Scientist: The target is a GyrI-like domain-containing protein from Weissella confusa: MPPLLGDWTISRVAVERGAWTKDDFVFRLRMLIPDFVPIALAEKILLDAKSAGKAKLIDKVNIVKLPEKRVVQMLHVGPYDDEQISFDHIEMFLNEHQLTRTSQNHTEYYLNDARRIAPDRLKTVLEVEVAPK

The starting antibody Fv, numbered sequentially along each chain, is: VH: EVQLQESGPSLVKPSQTLSLTCSVTGDSDIRSYWSWIRKFPGNKLEYMGYINFFGYKGYHPSLKSRISITRDTSKNQYYLQLNSVTTEDTATYYCARPSLGYWGQGTSVTVSS VL: DIVLTQSPATLSVTPGDSVSLSCRASQSIDYRLHWYQQKSHESPRLLIKYVPFSVSGIPSRFSGSGSGTDFTLSINSVETEDFGMYFCQQSYGDPRTFGGGTKLEIK

Structure prediction before any mutation:
């Protein structure tokens, strides 16, 4: 059992997309690498983990540098099933501020663990990439 | 598309255990949770409890001493057990994923000698 | 438990009338109030999820309003298929609870 001792990562591991069978649903997992971590060190750690077979899907993990993007975020408190209400609030905000989404996908930052937290107490940051209308 | 169907006995004797099954098709979302809700004669609804994909569960406090909600993820089935039933447990029982508006047809259960 | 009190218990109307159904919570539940319709021999149908937001596919004549402790479901120009039971439900507190229901019936 890994200790949860103030893991500094925000919510997600950056991973290569798995092969999903859902029709229009695309899903990726990401982990942010803090700027103070040299890229070469991160690559070394990942290579060592792949060589050791640390996890079933470790070979699908890659390190990528993402472009800067303009985003809108909202904290969603409650079940994942209810996220649409928070996205509706986001859409109201975008319309008020003359913004539009640039992607049909979004990013979620999981602030607590669904295995240990009641659905009504879950906290998830929802993030969408935006541009001016 | 998600479909839910409740199954189990329509008649149970007082003091016995009521056991119901919810069979779900089309659901593979690990973020889901599933609920048991019952409707008494006189149109009163009671939220009995829930279970999520990982086995985390919550129960209505008044039922906590005699309710059990479990699951079998390999069969995509969710189970309700209610021990020591009385005539006051006579109701239509629903399984649901309420946040998405998914409800089973309901199964009518009568508790009677 | 958070108690939801619905009024009136029965509301008799003629098709074409506009009506308002009340739900009052025993404590503030912010906007975490939902509305269901249940017709005879059918399962509950979700109309409003987190007041005031309507669920996709619900006729625009249904609208929710309110916050805190006082909530209203409005039906603008009742149609014959609208008769049945209406329940409010809260997801702010544990356990989740339903109101006692309002029966909407033809006059």
């Amino acid at each position: 059992m890994p200790p949860l001792l103030g893991d500094w990562t925000i919510s997600r591991v950056a991973v290569e997309r798995g092969a999903w069978t859902k029709d229009d649903f695309v899903f990726r997992l990401r982990m942010l690498i803090p700027d103070f971590v040299p890229i070469a060190l991160a690559e070394k750690i990942l290579l060592d983990a792949k060589s050791a077979g640390k996890a079933k899907l470790i070979d699908k993990v890659n390190i990528v540098k993402l472009p800067e993007k303009r985003v809108v975020q909202m904290l969603h408190v409650g079940p994942y099933d209810d996220e649409q209400i928070s996205f509706d609030h986001i859409e109201m905000f975008l319309n008020e501020h003359q913004l539009t989404r640039t992607s049909q996908n979004h990013t979620e930052y999981y602030l607590n663990d669904a295995r240990r937290i009641a659905p009504d107490r879950l906290k998830t940051v929802l993030e969408v990439e935006v541009a001016p209308k | 598309e998600v479909q839910l169907q409740e199954s189990g006995p329509s008649l149970v004797k007082p003091s016995q255990t009521l056991s119901l099954t919810c069979s779900v098709t089309g659901d593979s979302d690990i973020r889901s949770y599933w609920s048991w809700i019952r409707k008494f004669p006189g149109n009163k609804l009671e939220y009995m409890g829930y279970i999520n994909f990982f086995g985390y569960k919550g129960y209505h406090p008044s039922l906590k001493s005699r309710i059990s909600i479990t699951r079998d993820t390999s069969k995509n089935q969710y189970y309700l057990q209610l021990n020591s039933v009385t005539t006051e447990d006579t109701a239509t029982y629903y399984c649901a994923r309420p946040s998405l508006g998914y409800w089973g047809q309901g199964t009518s259960v009568t508790v009677s000698s | 438990d958070i108690v939801l009190t619905q009024s009136p218990a029965t509301l008799s109307v003629t098709p074409g009338d506009s009506v308002s159904l009340s739900c009052r919570a025993s404590q503030s539940i912010d906007y975490r109030l939902h509305w269901y319709q249940q017709k005879s021999h059918e399962s509950p149908r979700l109309l409003i999820k987190y007041v005031p937001f309507s669920v996709s596919g619900i006729p625009s004549r249904f609208s929710g309003s309110g916050s805190g402790t006082d909530f209203t479901l409005s039906i603008n120009s009742v149609e014959t298929e609208d008769f049945g039971m209406y329940f409010c439900q809260q997801s702010y507190g544990d356990p989740r609870t339903f109101g006692g229901g309002t029966k909407l019936e033809i006059k």

Every structure and outcome here is computed, with nothing measured.

The first round combines VH F54→Y, VH L100→T and VL F53→Y. What happens?

Colleague: It is a predicted loss. Originally VH F54 rests against target A114 and R115, VH L100 against target D81, and VL F53 against target I85, D88, H89 and M92. All these positions become more polar, but the variant cannot be placed reliably, so no single cause stands out.

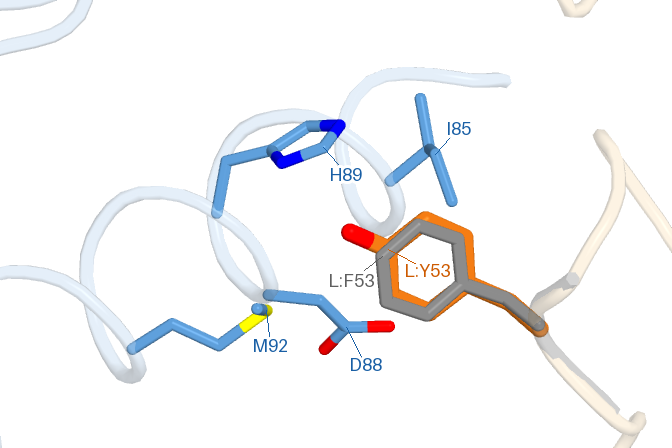
VL F53→Y, overlaid on the earlier pose near target I85, D88, H89 and M92, with the old side chain gray, the new one orange and target residues blue. Here and below, any dashes link polar atoms that lie close in one sampled model; a bond that most other predictions lack is treated as absent in the text.

Scientist: What about VH Y33→L, VL Y50→R and VL Y92→I?

Colleague: That gives a predicted loss. In the incumbent, still the starting design, VH Y33 lies against target P79 and P119, while VL Y50 hydrogen-bonds to target D82 and touches I85. VL Y92 has no stable contact. Aromatic rings suit proline surfaces, so removing VH Y33 may hurt, though the new pose is too uncertain to tell.

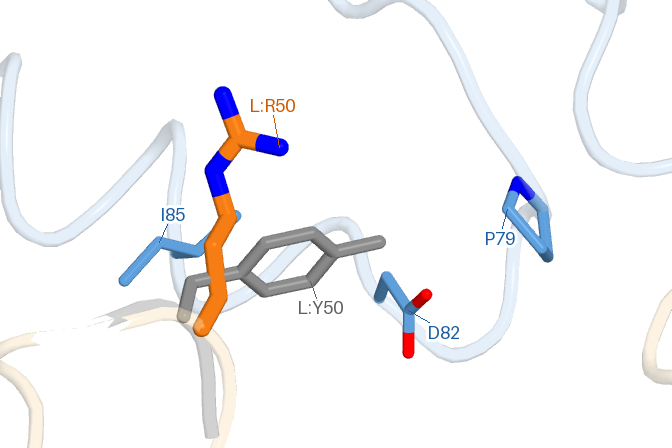
VL Y50→R, overlaid on the earlier pose near target P79, D82 and I85.

Scientist: And VH D29→Y with VL R32→Y and VL K49→R?

Colleague: The set brings a predicted loss. It removes a like charge near target D81 by replacing VH D29, but also alters VL R32, which hydrogen-bonds to the backbone of target V77, and VL K49, which forms a salt bridge with target D82. No dependable pose shows what replaces them.

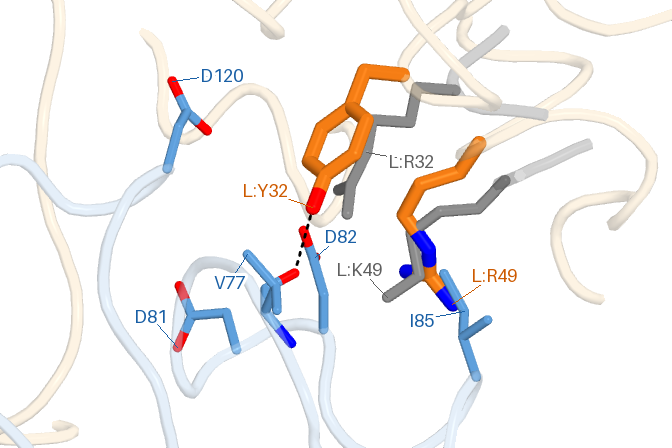
VL K49→R and VL R32→Y, with target V77, D81, D82, I85 and D120.

Scientist: How do VH L100→S and VL Y92→Q fare?

Colleague: The prediction is essentially unchanged, so the incumbent stays. Serine gives up the leucine's contact with target D81, and VL position 92 remains unengaged. Elsewhere, VH S32 gains a hydrogen bond to target D81 and VH Y50 reaches target A118, while VH R97 nears the like-charged target K22. These effects may offset one another.

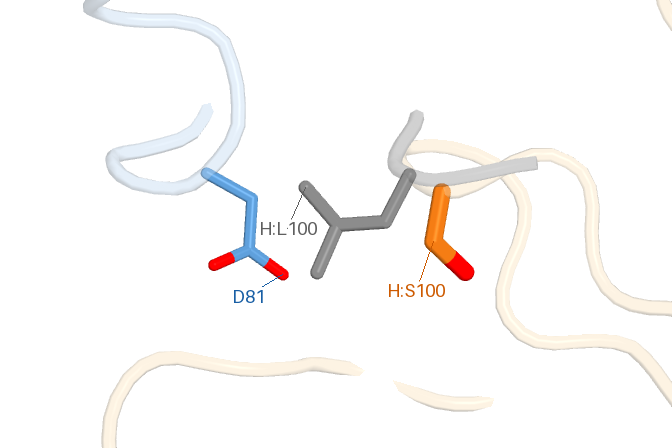
VH L100→S beside target D81.

Scientist: Suppose we take VL Y50→K and VL R96→Y.

Colleague: There is no clear predicted change, and neither is kept. The pair replaces the tyrosine at target D82 and I85, and the arginine that forms a salt bridge with target D120. The variant's placement is unreliable, and the old contacts don't explain why it holds level.

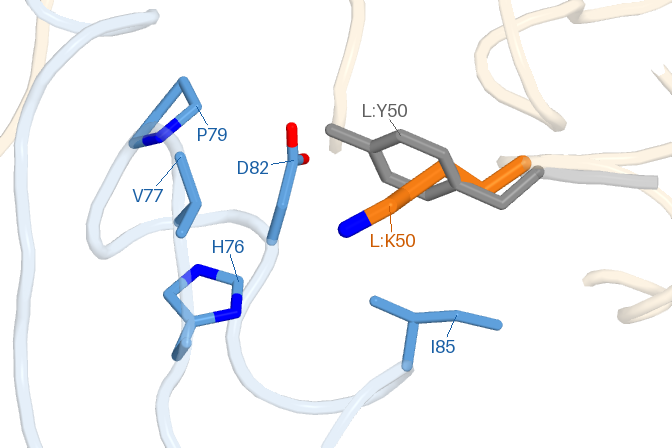
VL Y50→K, overlaid on the earlier pose near target H76, V77, P79, D82 and I85.

Scientist: What does VL P52→Y do alone?

Colleague: It yields a predicted gain and enters the incumbent. Neither residue holds a contact with the target. VL R32 even loses its bond to target V77, and VL F53 leaves target H89 and M92. Replacing a rigid proline might let CDR-L2 settle differently, but the contacts don't account for the gain.

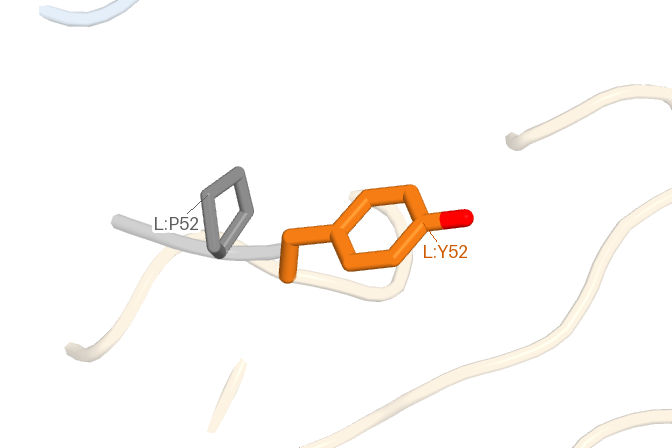
VL P52→Y, with no target residue close enough to draw.

Scientist: Next come VH N52→S, VH K57→T and VL Y31→D.

Colleague: Together they make a predicted gain, and all are carried forward. The shorter serine only grazes target A114, where the asparagine hydrogen-bonded to the backbone. The other positions make no lasting contact before or after. VL R32 recovers its bond to target V77, which may help, but no substitution can be credited individually.

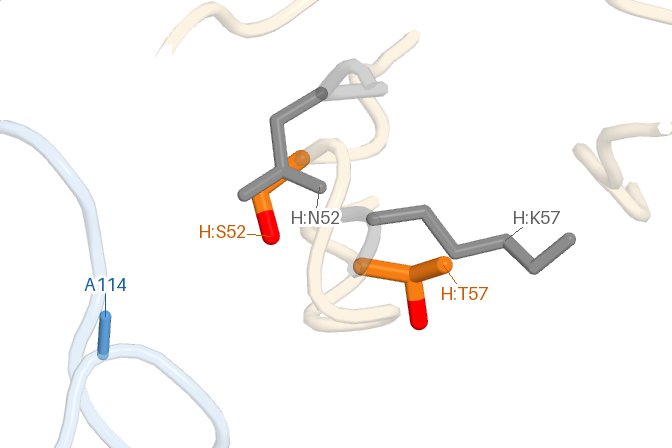
VH N52→S and VH K57→T, with target A114.

Scientist: What about VH R97→P?

Colleague: The result is a large predicted loss. The arginine forms a salt bridge with target D81, and proline offers nothing in its place. VH S99 also loses its hydrogen bond to target D82, and VH L100 leaves target D81, although VL F53 regains target H89. Proline probably both removes a useful charge and distorts CDR-H3 where it meets this acidic loop.

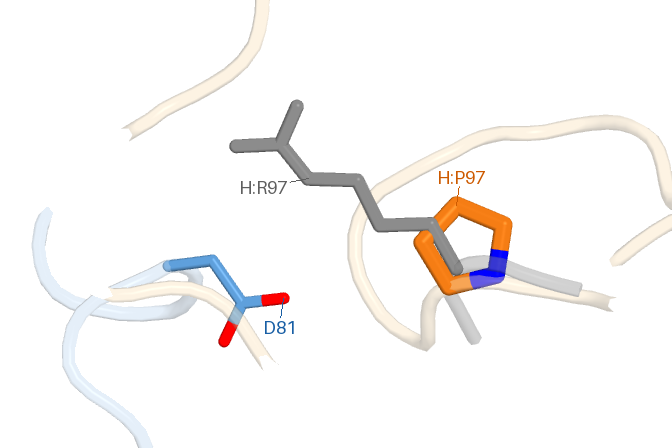
VH R97→P beside target D81.

Scientist: And VH L100→A, VL Y50→R and VL F53→I together?

Colleague: They produce a large predicted loss. Alanine scarcely reaches target D81. Both new VL residues still touch target I85, but the arginine, despite its charge, doesn't reproduce the tyrosine's hydrogen bond to target D82. VH S99 switches from target D82 to D81, and VL K49 leaves target I85. A weaker hold on target D82 is one plausible cause.

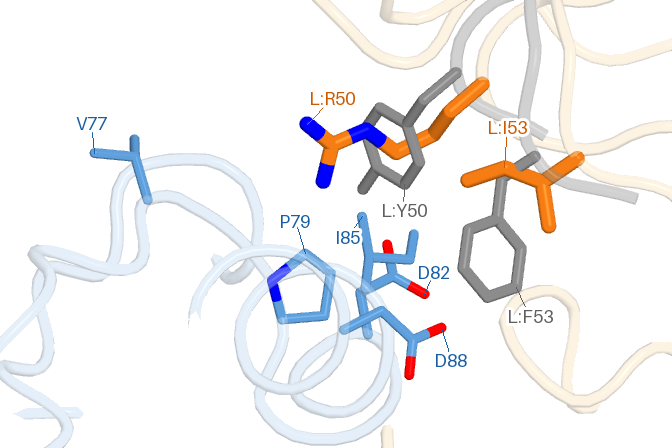
VL Y50→R and VL F53→I, with target V77, P79, D82, I85 and D88.

Scientist: How does VL S91→K turn out?

Colleague: As a predicted loss. The serine just brushes target D120, whereas lysine forms salt bridges with target D82 and D120. However, VH S99 loses its bond to target D82, VL R32 loses its bond to target V77, and VH R31 approaches the like-charged target K22. Those aspartates already have partners, so the lysine may disrupt more than it adds.

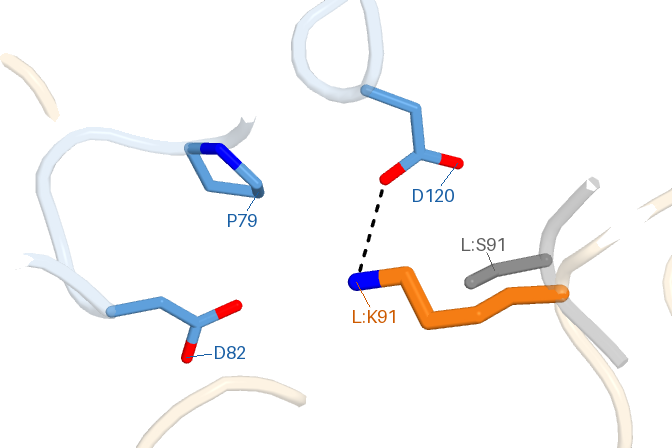
VL S91→K, with target P79, D82 and D120.

Scientist: What follows from VH I30→E with VL Y50→W?

Colleague: A predicted gain, and both join the incumbent. Tryptophan keeps the tyrosine's contacts with target D82 and I85, hydrogen bond included, and extends to target H76. Its broader ring can cover more surface while still donating a hydrogen bond. That may outweigh VL D94 nearing the like-charged target D120. VH position 30 has no stable contact either way, but its contribution can't be separated.

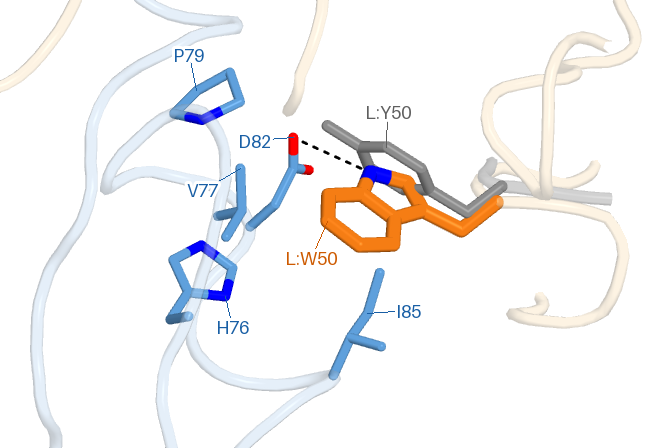
VL Y50→W, with target H76, V77, P79, D82 and I85.

Scientist: On the other chain, what about VH Y50→R?

Colleague: That causes a large predicted loss. The tyrosine rests on target P119, while arginine forms a salt bridge with target D120, and the pose shifts. VH D27 picks up target K22, but VH Y33 leaves target P79, VL R32 leaves target V77, and VL K49 loses its salt bridge with target D82. The ring against the proline seems to help seat the whole Fv.

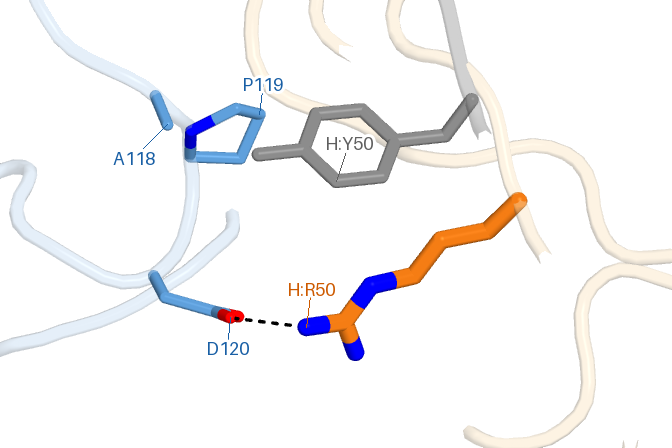
VH Y50→R, with target A118, P119 and D120.

Scientist: And VL F53→L?

Colleague: We get a predicted loss. In the incumbent, phenylalanine spans target Q84 and I85. Leucine keeps only target I85, and VL K49 loses its contact with that residue. The wider, flat ring probably covers this helix surface better.

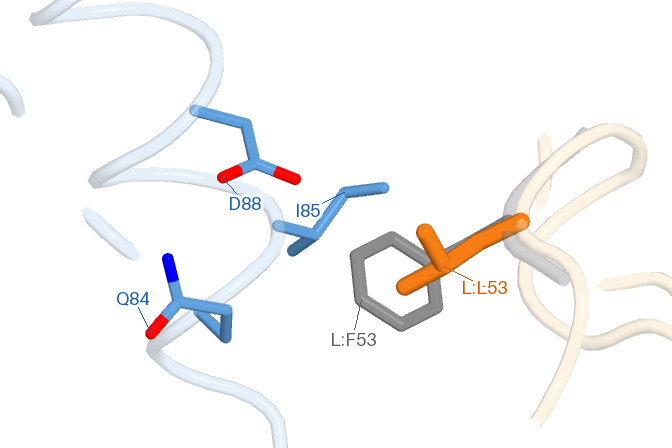
VL F53→L, with target Q84, I85 and D88.

Scientist: Does VH L100→F change anything?

Colleague: The prediction stays level, so leucine remains. Both side chains lie against target D81. Since the earlier serine variant also held level, this position appears fairly tolerant of size.

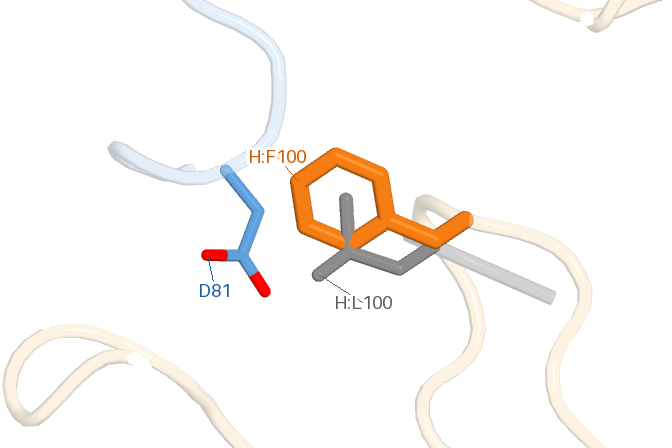
VH L100→F beside target D81.

Scientist: Now take VH E30→V, VL R32→S and VL Y92→N.

Colleague: Here there is a large predicted loss. Serine is much shorter than arginine and drops the backbone bond to target V77. VL W50 loses target H76 and I85, and VH S99 its bond to target D82. The valine stays unengaged, the asparagine skims target R121, and VL S91 gains a bond to target D120. VL R32 may support its neighbours, but it isn't tested alone, and an earlier gain came despite losing its bond.

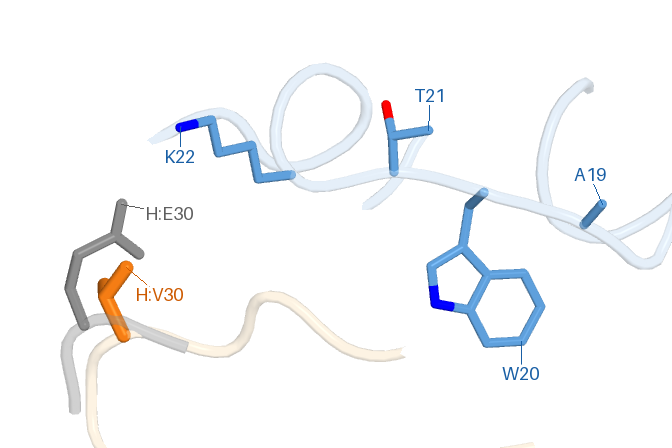
VH E30→V, with target A19, W20, T21 and K22.

Scientist: What about VH D29→T and VH R31→Y?

Colleague: The pair gives a large predicted loss. In the incumbent, VH D29 forms a salt bridge with target K22, though it also sits near target D81. VH R31 lies against target W8, W20 and Y80 and forms salt bridges with target E83 and E108. Neither replacement holds a contact. Arginine suits such a site, where aromatic rings and acids meet, although the two substitutions can't be separated.

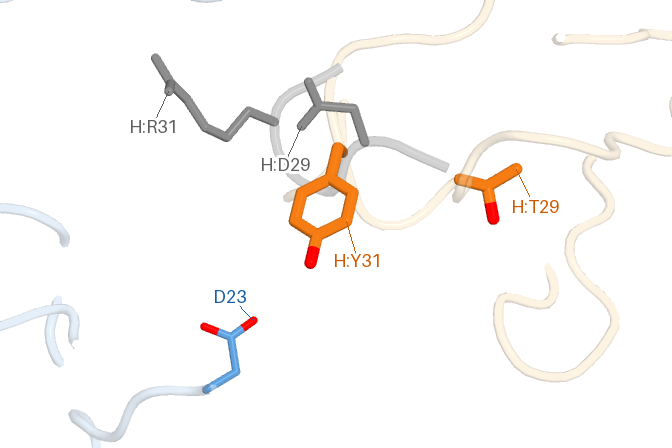
VH R31→Y and VH D29→T near target D23, with the old binder overlaid on the new pose.

Scientist: Which design comes out best overall?

Colleague: The one carrying VH I30→E, N52→S and K57→T, with VL Y31→D, Y50→W and P52→Y. It is a large predicted gain over the start, with moderate confidence in the modelled interface. Its sequence is: VH: EVQLQESGPSLVKPSQTLSLTCSVTGDSDERSYWSWIRKFPGNKLEYMGYISFFGYTGYHPSLKSRISITRDTSKNQYYLQLNSVTTEDTATYYCARPSLGYWGQGTSVTVSS VL: DIVLTQSPATLSVTPGDSVSLSCRASQSIDDRLHWYQQKSHESPRLLIKWVYFSVSGIPSRFSGSGSGTDFTLSINSVETEDFGMYFCQQSYGDPRTFGGGTKLEIK

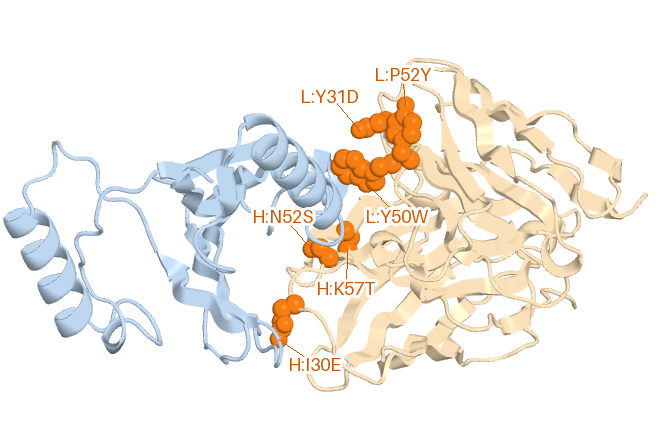
The whole final complex, with the target pale blue, the binder pale orange and side chains that differ from the start as orange spheres.

Scientist: So what does this target want from a binder?

Colleague: The predictions favor well-placed charges flanked by aromatic rings. The target's acidic loop is central: its D81 takes a salt bridge from VH R97, and its D82 is held by VH S99, VL K49 and VL W50. VH R31 fits the target's aromatic and acidic site around Y80, E83 and E108, with VH D29 meeting target K22. VL R32 reaches the backbone of target V77, and VL R96 pairs with target D120, though neither is shown to be essential.

Rings are favored at VH Y50 against target P119 and at VL F53 against target Q84 and I85. VH Y33 covers the target's prolines, and VH F54 and Y56 cover its A114 to A118 loop, but their importance is less certain. VH position 100 looks flexible, and positions without direct contact, such as VL 52, can still matter.

The predictions argue against proline at VH 97, trading the VL F53 ring for leucine, and adding positive charge at VH 50 or VL 91, where new salt bridges come at the expense of existing contacts.